Target, an ANTAR domain-containing protein from Rhodospirillales: MPVDPAQVFRTATDLLRRHGRLAVELAEEEVQSVARAGDLPALDLALLVLTEIERHQGRSSTPVT

Starting nanobody, numbered sequentially along its chain: QVQLVESGGGVVQPGRSLRLSCAASGFTSGIIFMGWYRQAPGKQRELVARIYIRVDVTNYADSVKGRFTISRDNSKNTMYLQMNSLKPEDTAVYYCAALVFLGPGGQYDHWGQGTQVTVSS

Folding the sequences together gives this model.
């Protein structure tokens, strides 16, 4: 089933509160770590958290269509 | 306005190959992964292959590993499923899907209409 949106929001907000502008880099590092581990449920969560942090800081990637 | 359009299905003999295509349009941002699912008569829809957009990760169902390959063409916004060494048990409707995240409270699975693959003598 899909990842809980409330968990995504809470995790992203906590990273932003604790680390400020470094939150994006830390979230990116987590994505790479879980990808290497092959933990797909964790990868889904990590990518959603990264996406939310990017949206919050206005640092979005070019949209994929 | 988001659309996923599958093509490439058909009827083939066992041991042969097919290549499915999924053209994606209307997405603005937030695609996490794309993938192929299939549903055989009387069975639940199951994951076949998934490809992540932001990282170089793919995932396959055990039943298709070594036979199927998922890939993307970045220039065409198109995803492919190369299906080799097809077996009768691969017979199913194949669906393209995408997971899109639009912010808190908004997470969407988008699905195509499906394309039939039939493997028979």
């Amino acid at each position: 089933m899909p990842v809980d949106p409330a968990q995504v929001f809470r995790t992203a907000t906590d990273l932003l509160r604790r680390h400020g502008r470094l939150a994006v880099e830390l979230a990116e590092e987590e994505v790479q770590s879980v990808a290497r581990a092959g933990d797909l449920p964790a990868l889904d969560l990590a990518l959603l958290v990264l996406t939310e942090i990017e949206r919050h800081q206005g640092r979005s990637s070019t949209p994929v269509t | 306005q988001v659309q996923l359009v599958e093509s490439g299905g058909g009827v083939v003999q066992p041991g042969r190959s097919l290549r499915l295509s999924c053209a994606a349009s209307g997405f603005t941002s937030g695609i996490i992964f794309m993938g192929w699912y299939r549903q055989a008569p009387g069975k639940q829809r199951e994951l076949v292959a998934r490809i992540y957009i932001r990282v170089d990760v793919t995932n396959y169902a055990d039943s298709v590993k070594g036979r199927f390959t998922i890939s993307r063409d970045n220039s065409k916004n198109t995803m492919y499923l190369q299906m080799n060494s097809l077996k009768p048990e691969d017979t199913a409707v194949y669906y393209c899907a995408a997971l899109v995240f639009l912010g808190p409270g908004g997470q969407y699975d988008h699905w195509g209409q499906g394309t039939q693959v039939t493997v028979s003598s």

All structures and binding effects here are computed rather than measured, and may be mistaken.

## Mutant 1

With Gly105→Ala in the binder's CDR3, is predicted binding to the target tightened or loosened?

Result: Seemingly neither. Gly105 only grazes target Pro5, and alanine makes no lasting contact, so the added methyl group appears to find nothing to grip. The starting design remains the current lead.

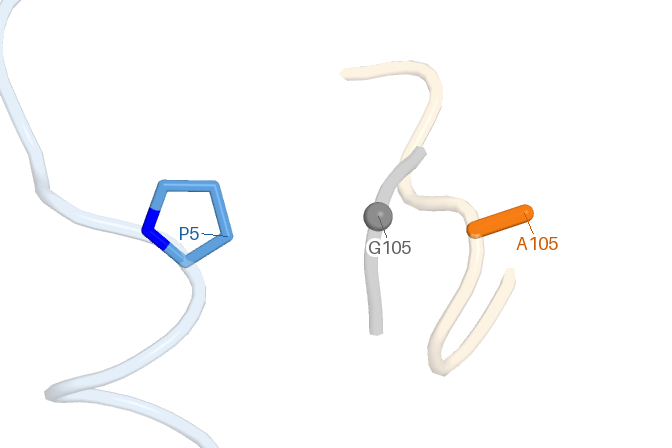
Gly105→Ala beside target Pro5, with the old residue in gray, the new in orange and the target in blue. Throughout, dashed lines are the polar contacts of just the one model drawn; some don't hold up in repeat predictions, and the text doesn't count them.

## Mutant 2

How is Phe27→Ile + Thr28→Tyr + Arg54→Leu expected to change binding?

Result: It erodes predicted binding. In the current lead, CDR2's Arg54 lies against target Leu47 and forms a salt bridge with target Glu54, while the two CDR1 residues contribute little contact. Leucine cannot pair with a carboxylate, which is a plausible cost, but the mutant cannot be placed reliably on the target, so the cause stays open.

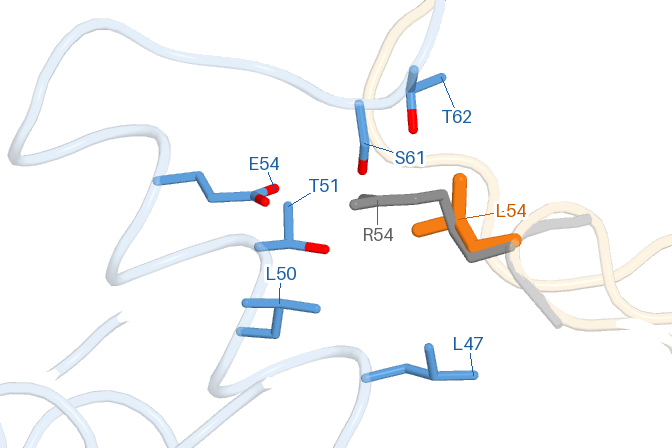
Arg54→Leu with target Leu47, Leu50, Thr51 and Glu54.

## Mutant 3

Is Phe27→Tyr + Arg54→Asn + Val57→Tyr predicted to be affinity-enhancing, affinity-reducing or affinity-neutral?

Result: Strongly affinity-reducing, as modelled. Asparagine lacks the reach and charge that Arg54 offers target Glu54, and tyrosine puts a large ring where Val57 rests against target Leu43. Either could disturb CDR2, although the modelled complex is too uncertain to show the new contacts.

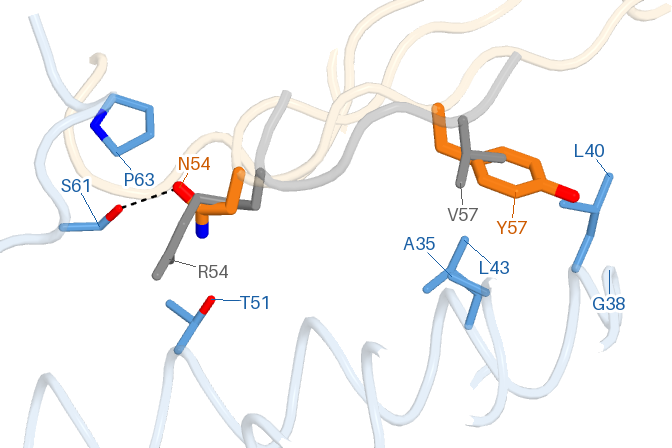
Arg54→Asn + Val57→Tyr with target Ala35, Leu40, Leu43 and Thr51.

## Mutant 4

How would you characterise the computed effect of Ile32→Met + Pro104→Tyr + Gln107→Val?

Result: Neutral: predicted binding is essentially unaltered. Met32 keeps isoleucine's contacts with target Leu47 and Leu48 and adds Thr51. Tyr104 trades target Phe9 for hydrogen bonds to target Arg55 and, through its own backbone, Glu52. Val107 gives up a hydrogen bond to target Val3 and leans on Leu48. The binder also shifts, bringing its Arg54 against the target's C-terminal tail. Gains and losses may cancel, and nothing is carried forward.

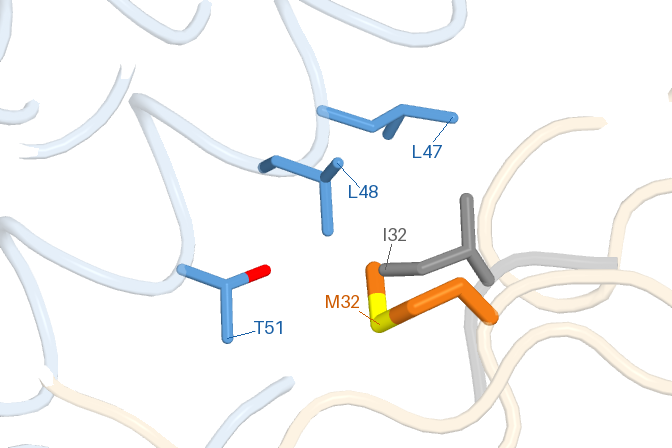
Ile32→Met with target Leu47, Leu48 and Thr51.

## Mutant 5

Is the Phe27→Met + Arg54→Phe + Asn59→Trp variant a stronger predicted binder than the current lead?

Result: No, it is predicted to be weaker. Phenylalanine removes the charge facing target Glu54, and tryptophan is much bulkier than the Asn59 that sits against target Leu40. No dependable arrangement of the complex emerges, so these are only possible reasons.

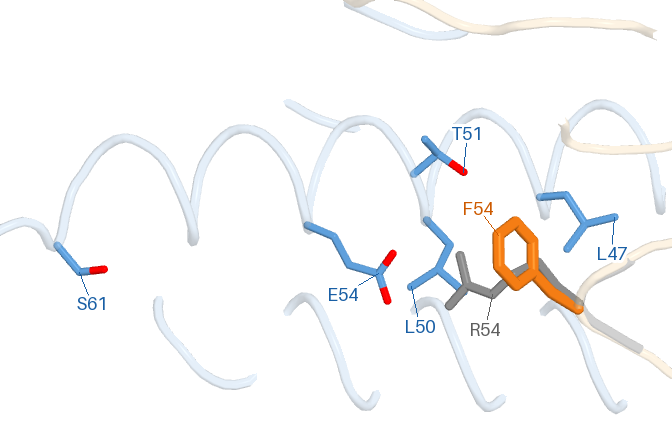
Arg54→Phe with target Leu47, Leu50, Thr51 and Glu54.

## Mutant 6

With Pro104→Gly, is modelled binding tightened or loosened?

Result: Tightened, by the look of it, and greatly. Pro104 in CDR3 rests against target Phe9. Glycine gives that up and makes a backbone hydrogen bond to target Glu52, as does the binder's neighbouring Gly105. Binder Phe101 also gains contact with target Arg55, and binder Arg54 with target Leu50.

Proline has a constrained backbone and no amide hydrogen to donate. Yet Tyr104 in mutant 4 also bonded to target Glu52 without a net gain, so glycine's small size and flexibility probably matter too, letting the loop settle. This mutant becomes the current lead.

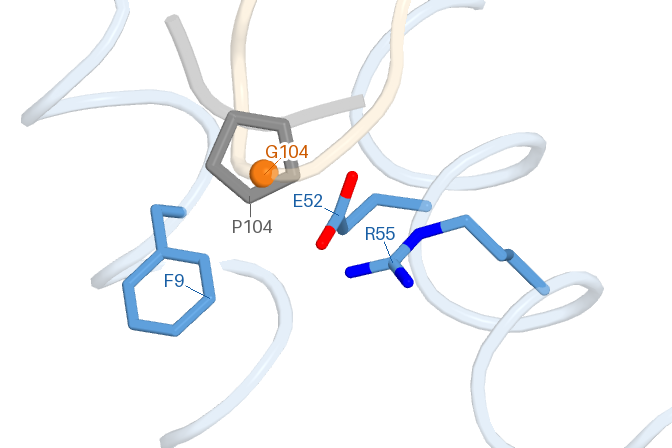
Pro104→Gly with target Phe9, Glu52 and Arg55.

## Mutant 7

How does Tyr52→Trp change predicted binding?

Result: It sharply erodes predicted binding. Tyr52 in CDR2 nestles among target Leu40, Leu43, Asp44 and Leu47 and hydrogen-bonds to the aspartate, a good match for a nonpolar ring with a polar tip. Tryptophan keeps the leucine contacts and a hydrogen bond but no longer packs against target Asp44. That modest difference hardly explains so large a loss, though the bigger ring may fit the site poorly.

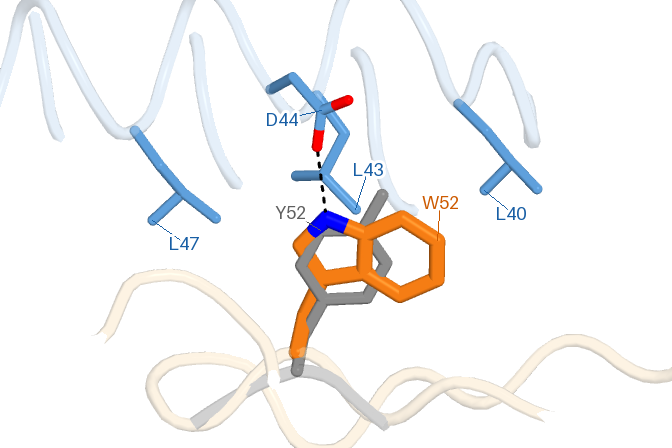
Tyr52→Trp with target Leu40, Leu43, Asp44 and Leu47.

## Mutant 8

In the model, is Phe33→Tyr + Asp56→Pro + Phe101→Tyr affinity-enhancing, affinity-reducing or affinity-neutral?

Result: Affinity-enhancing, as computed. Phe101 lies against target Thr51, Glu52 and Arg55. Tyrosine exchanges the last for target Val8 and Leu48 and adds a hydrogen bond to Glu52. Position 33 still only brushes the target, and position 56 stays clear of it. Some contacts elsewhere lapse, including binder Gly105's bond to target Glu52. The new hydroxyl at 101 is a plausible contributor, but its effect is not isolated. All three substitutions enter the current lead.

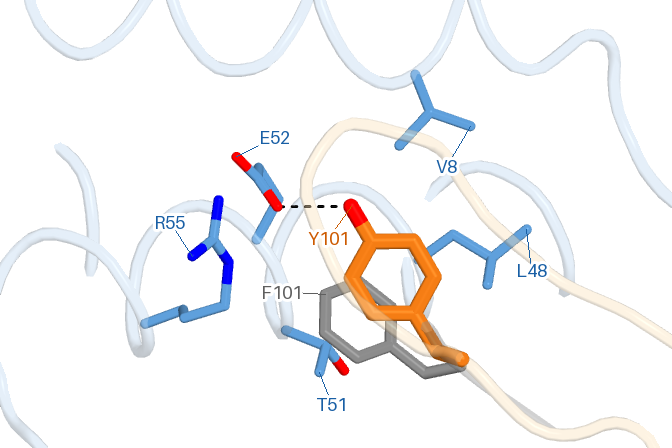
Phe101→Tyr with target Val8, Leu48, Thr51, Glu52 and Arg55.

## Mutant 9

What is the predicted effect of Thr28→Ile on binding?

Result: Neutral: modelled binding is about the same. Neither residue at this CDR1 position holds a contact with the target, so the extra hydrophobic surface probably goes unused. Thr28 stays.

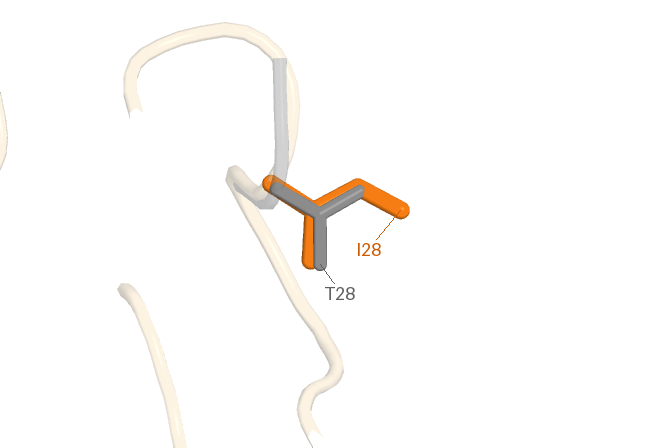
Thr28→Ile, with no target residue near enough to draw.

## Mutant 10

Is the Arg54→Tyr variant expected to bind more strongly than the current lead?

Result: No, more weakly, by prediction. Arg54 pairs with target Glu54 and touches Ser61 and Pro63 in the target's tail. Tyrosine lies along that tail, and binder Ile53 gains contacts there too, but the salt bridge is gone. Since this substitution comes alone, it suggests that the charge pair is worth more than the added packing.

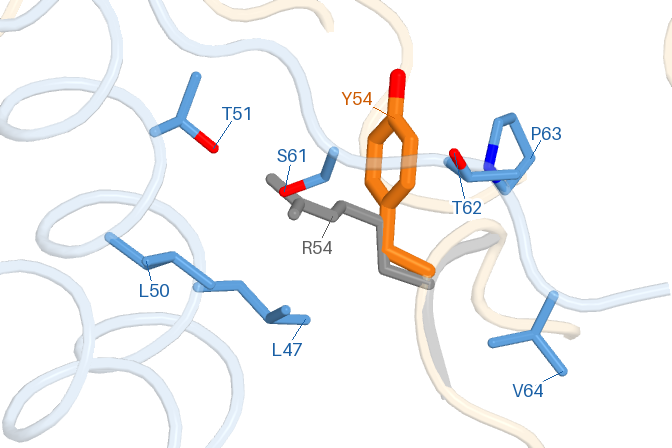
Arg54→Tyr with target Leu47, Ser61, Thr62 and Pro63.

## Mutant 11

Does Gln107→Ser tighten or loosen computed binding?

Result: Seemingly neither. Gln107 in CDR3 touches target Pro2 and hydrogen-bonds to the backbone of target Val3. The shorter serine loses both and merely skims target Leu48, suggesting that glutamine's hold on the target's N-terminus adds little. The current lead is unchanged.

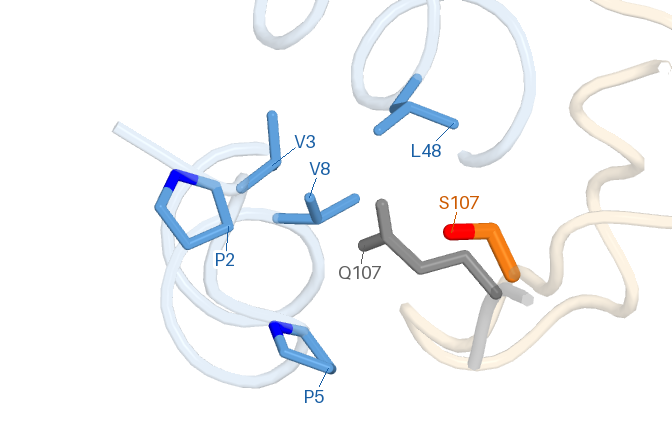
Gln107→Ser with target Pro2, Val3 and Leu48.

## Mutant 12

How does Gly106→Ala + Gln107→His + Tyr108→Thr change modelled binding?

Result: It boosts predicted binding. His107 keeps the hydrogen bond to target Val3 and, in place of Pro2, packs against target Val3, Pro5 and Leu48. A flat ring bearing polar nitrogens can serve both purposes. Ala106 gains a glancing contact with target Pro5, and position 108 has no lasting contact before or after. The gain belongs to the three substitutions together, and all pass into the current lead.

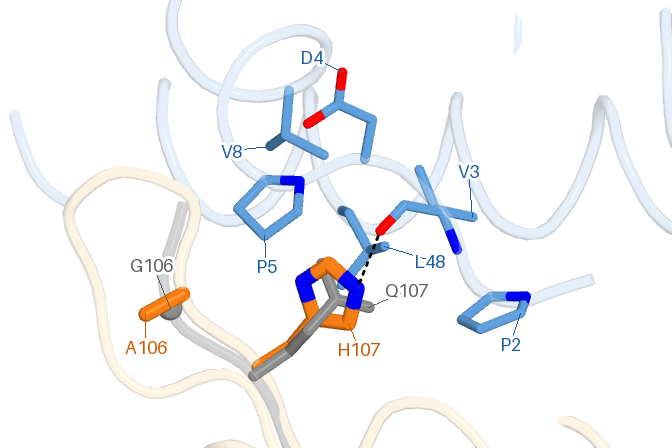
Gly106→Ala + Gln107→His with target Pro2, Val3, Pro5 and Leu48.

## Mutant 13

Which prediction fits Val57→Leu + Gly104→Trp + His107→Leu: affinity-enhancing, affinity-reducing or affinity-neutral?

Result: Affinity-reducing, by a wide computed margin. Leu57 meets target Ala35 instead of Leu43. Leu107 touches target Met1 and Leu48 but cannot supply histidine's hydrogen bond to Val3. Trp104 keeps the backbone bond to target Glu52 and adds contact with Phe9 and Arg55, though it may restrict the loop. The damage cannot be assigned to any one substitution.

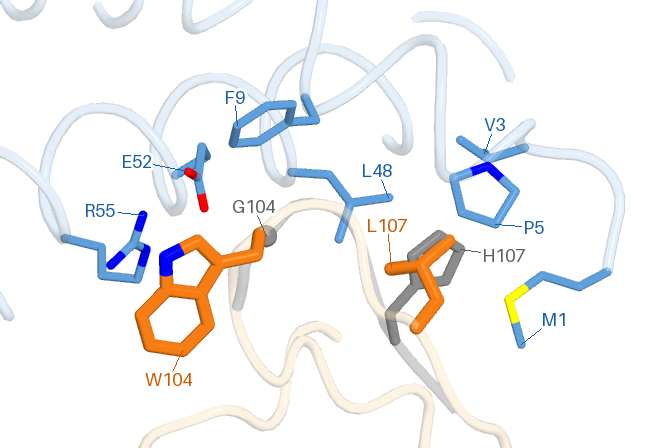
Gly104→Trp + His107→Leu with target Met1, Val3, Phe9, Leu48, Glu52 and Arg55.

## Mutant 14

How would you characterise the predicted effect of Leu99→Asn + Gly105→Ala + Ala106→Val?

Result: Very unfavourable: predicted binding suffers badly. Ala105 sits closer to target Pro5 and Val8 than glycine does and makes a backbone bond to Glu52. However, Asn99 loses a light touch on target Leu48, and binder positions 106 and 107 both lose target Pro5. These small changes do not readily explain the drop. Gly105→Ala alone is neutral in mutant 1, but the surrounding loop has changed since, so it cannot be ruled out.

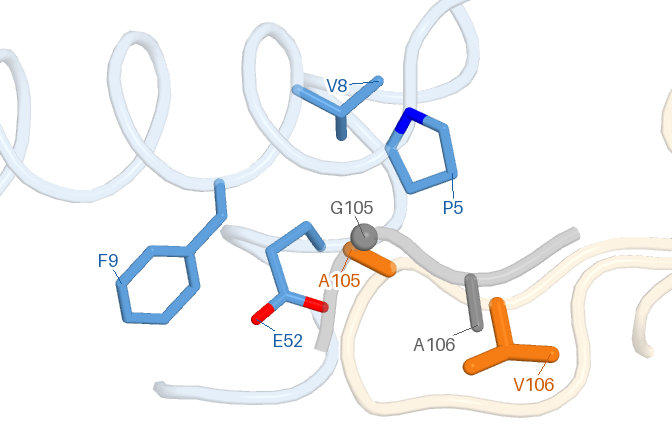
Gly105→Ala + Ala106→Val with target Pro5, Val8, Phe9 and Glu52.

## Mutant 15

Is the Tyr33→Pro + Tyr52→Ala + Gly103→Pro variant a stronger modelled binder than the current lead?

Result: No, it is predicted to be far weaker. Ala52 retains only a faint contact with target Leu47, losing tyrosine's packing across the leucine patch and its hydrogen bond to target Asp44. Pro33 stays marginal, like the tyrosine it replaces, while Pro103 presses more closely on target Arg55. The missing ring at 52 is a likely cost, though the prolines may also strain their loops.

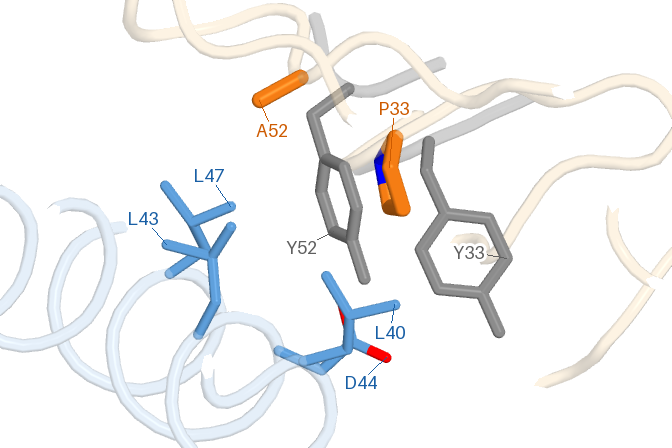
Tyr33→Pro + Tyr52→Ala with target Leu40, Leu43, Asp44 and Leu47.

## Mutant 16

With Asn59→Asp + Tyr101→Gly + Gly104→Phe, is predicted binding tightened or loosened?

Result: Loosened, by the look of it. Gly101 offers just a backbone hydrogen bond to target Arg55, where tyrosine covers target Leu48, Thr51 and Glu52 and bonds to the glutamate. Phe104 keeps its backbone bond and reaches target Phe9, and Asp59 touches target Leu40 as asparagine does. Stripping the side chain from 101 plausibly hurts, but the other substitutions may share the cost.

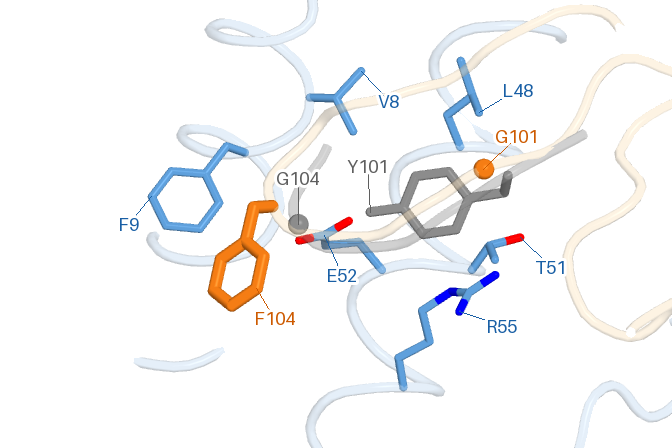
Tyr101→Gly + Gly104→Phe with target Phe9, Leu48, Thr51, Glu52 and Arg55.

## Mutant 17

Briefly, what is Arg54→Lys + Val57→Phe + Tyr101→Ala expected to do to binding?

Result: It severely erodes predicted binding. Lys54 preserves the salt bridge to target Glu54 but swaps packing on Leu47 for a hydrogen bond to Thr51. Phe57 adds target Leu40 to valine's Leu43 contact. Ala101 retains only target Thr51, losing Leu48 and Glu52. A positive charge at binder position 54 is apparently not enough to offset the other changes.

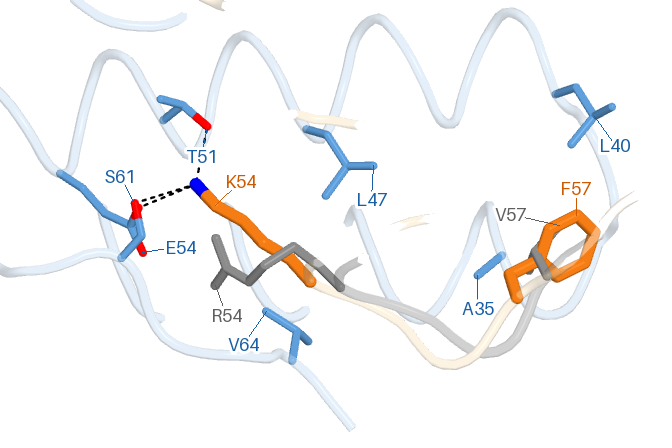
Arg54→Lys + Val57→Phe with target Leu40, Leu47, Thr51 and Glu54.

## Mutant 18

Is Arg54→Asn + Val57→Leu + Gly104→Lys computed to enhance affinity, reduce it or leave it alone?

Result: It greatly reduces predicted affinity. Asn54 loses both target Glu54 and Leu47, Leu57 only skims target Leu43, and binder Val55 lets go of that leucine too. Lys104 keeps the backbone bond to target Glu52 and adds Phe9. The pattern suggests a weakened CDR2 grip, possibly compounded by the loss of glycine in CDR3.

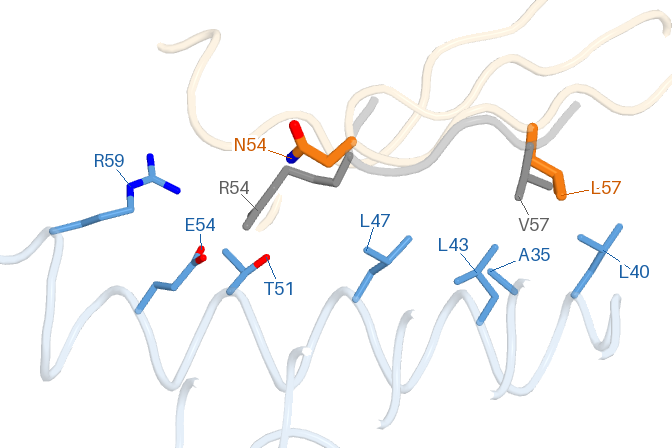
Arg54→Asn + Val57→Leu with target Leu40, Leu43, Leu47 and Glu54.

## Mutant 19

What effect does Tyr33→His + Arg54→Pro + Ala106→Ser have on modelled binding?

Result: Highly unfavourable: predicted binding suffers heavily. Pro54 still meets target Leu47 but cannot pair with Glu54, and binder Arg50 also loses its salt bridge to target Asp44. Positions 33 and 106 stay on the fringe of the interface. The lost charge pairs are a reasonable explanation, perhaps with proline distorting CDR2.

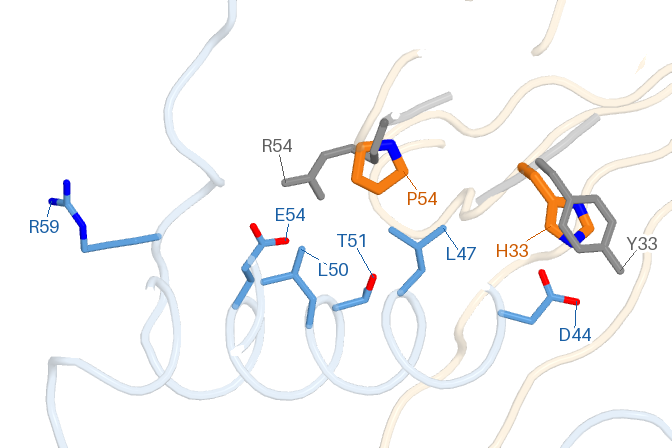
Tyr33→His + Arg54→Pro with target Asp44, Leu47 and Glu54.

## What the predictions favour

The best design overall is mutant 12: QVQLVESGGGVVQPGRSLRLSCAASGFTSGIIYMGWYRQAPGKQRELVARIYIRVPVTNYADSVKGRFTISRDNSKNTMYLQMNSLKPEDTAVYYCAALVYLGGGAHTDHWGQGTQVTVSS

It carries Phe33→Tyr + Asp56→Pro + Phe101→Tyr + Pro104→Gly + Gly106→Ala + Gln107→His + Tyr108→Thr. It is predicted to bind far better than the starting nanobody, with a confidently modelled interface.

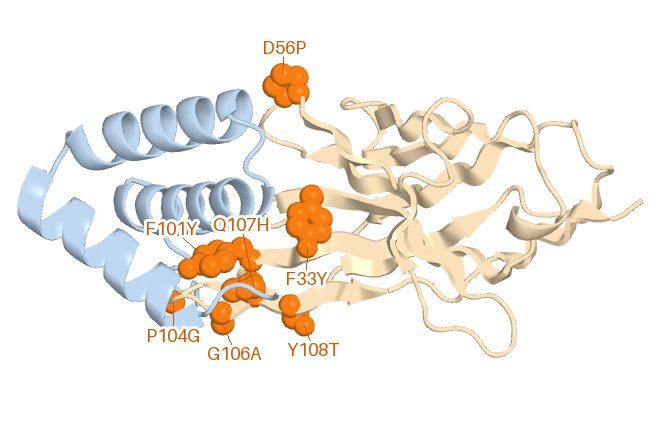
The final complex, with the target in pale blue, the binder in pale orange and the side chains that differ from the start as orange spheres.

The predictions favour a binder that covers the target's helical leucines while pairing with the acidic residues among them. In CDR2, that means tyrosine at 52, lying on target Leu40, Leu43 and Leu47 and bonding to Asp44, and arginines at 50 and 54 for target Asp44 and Glu54. Binder Ile32, Val55, Val57 and Asn59 complete the packing, although none is tested alone.

In CDR3, they favour a small, flexible glycine at 104, with its backbone bonded to target Glu52. Rings that both pack and hydrogen-bond appear to suit the flanking sites: Tyr101 against target Leu48, Thr51 and Glu52, and His107 against target Val3, Pro5 and Leu48. The evidence for both comes from combined substitutions.

The clearest things to avoid are proline at binder position 104, tryptophan at 52 and replacing Arg54, which accompanies weaker predicted binding every time. Combinations that strip the ring from 52 or 101, enlarge Val57 or put a large side chain in place of Gly104 also fare poorly, even when they create new contacts.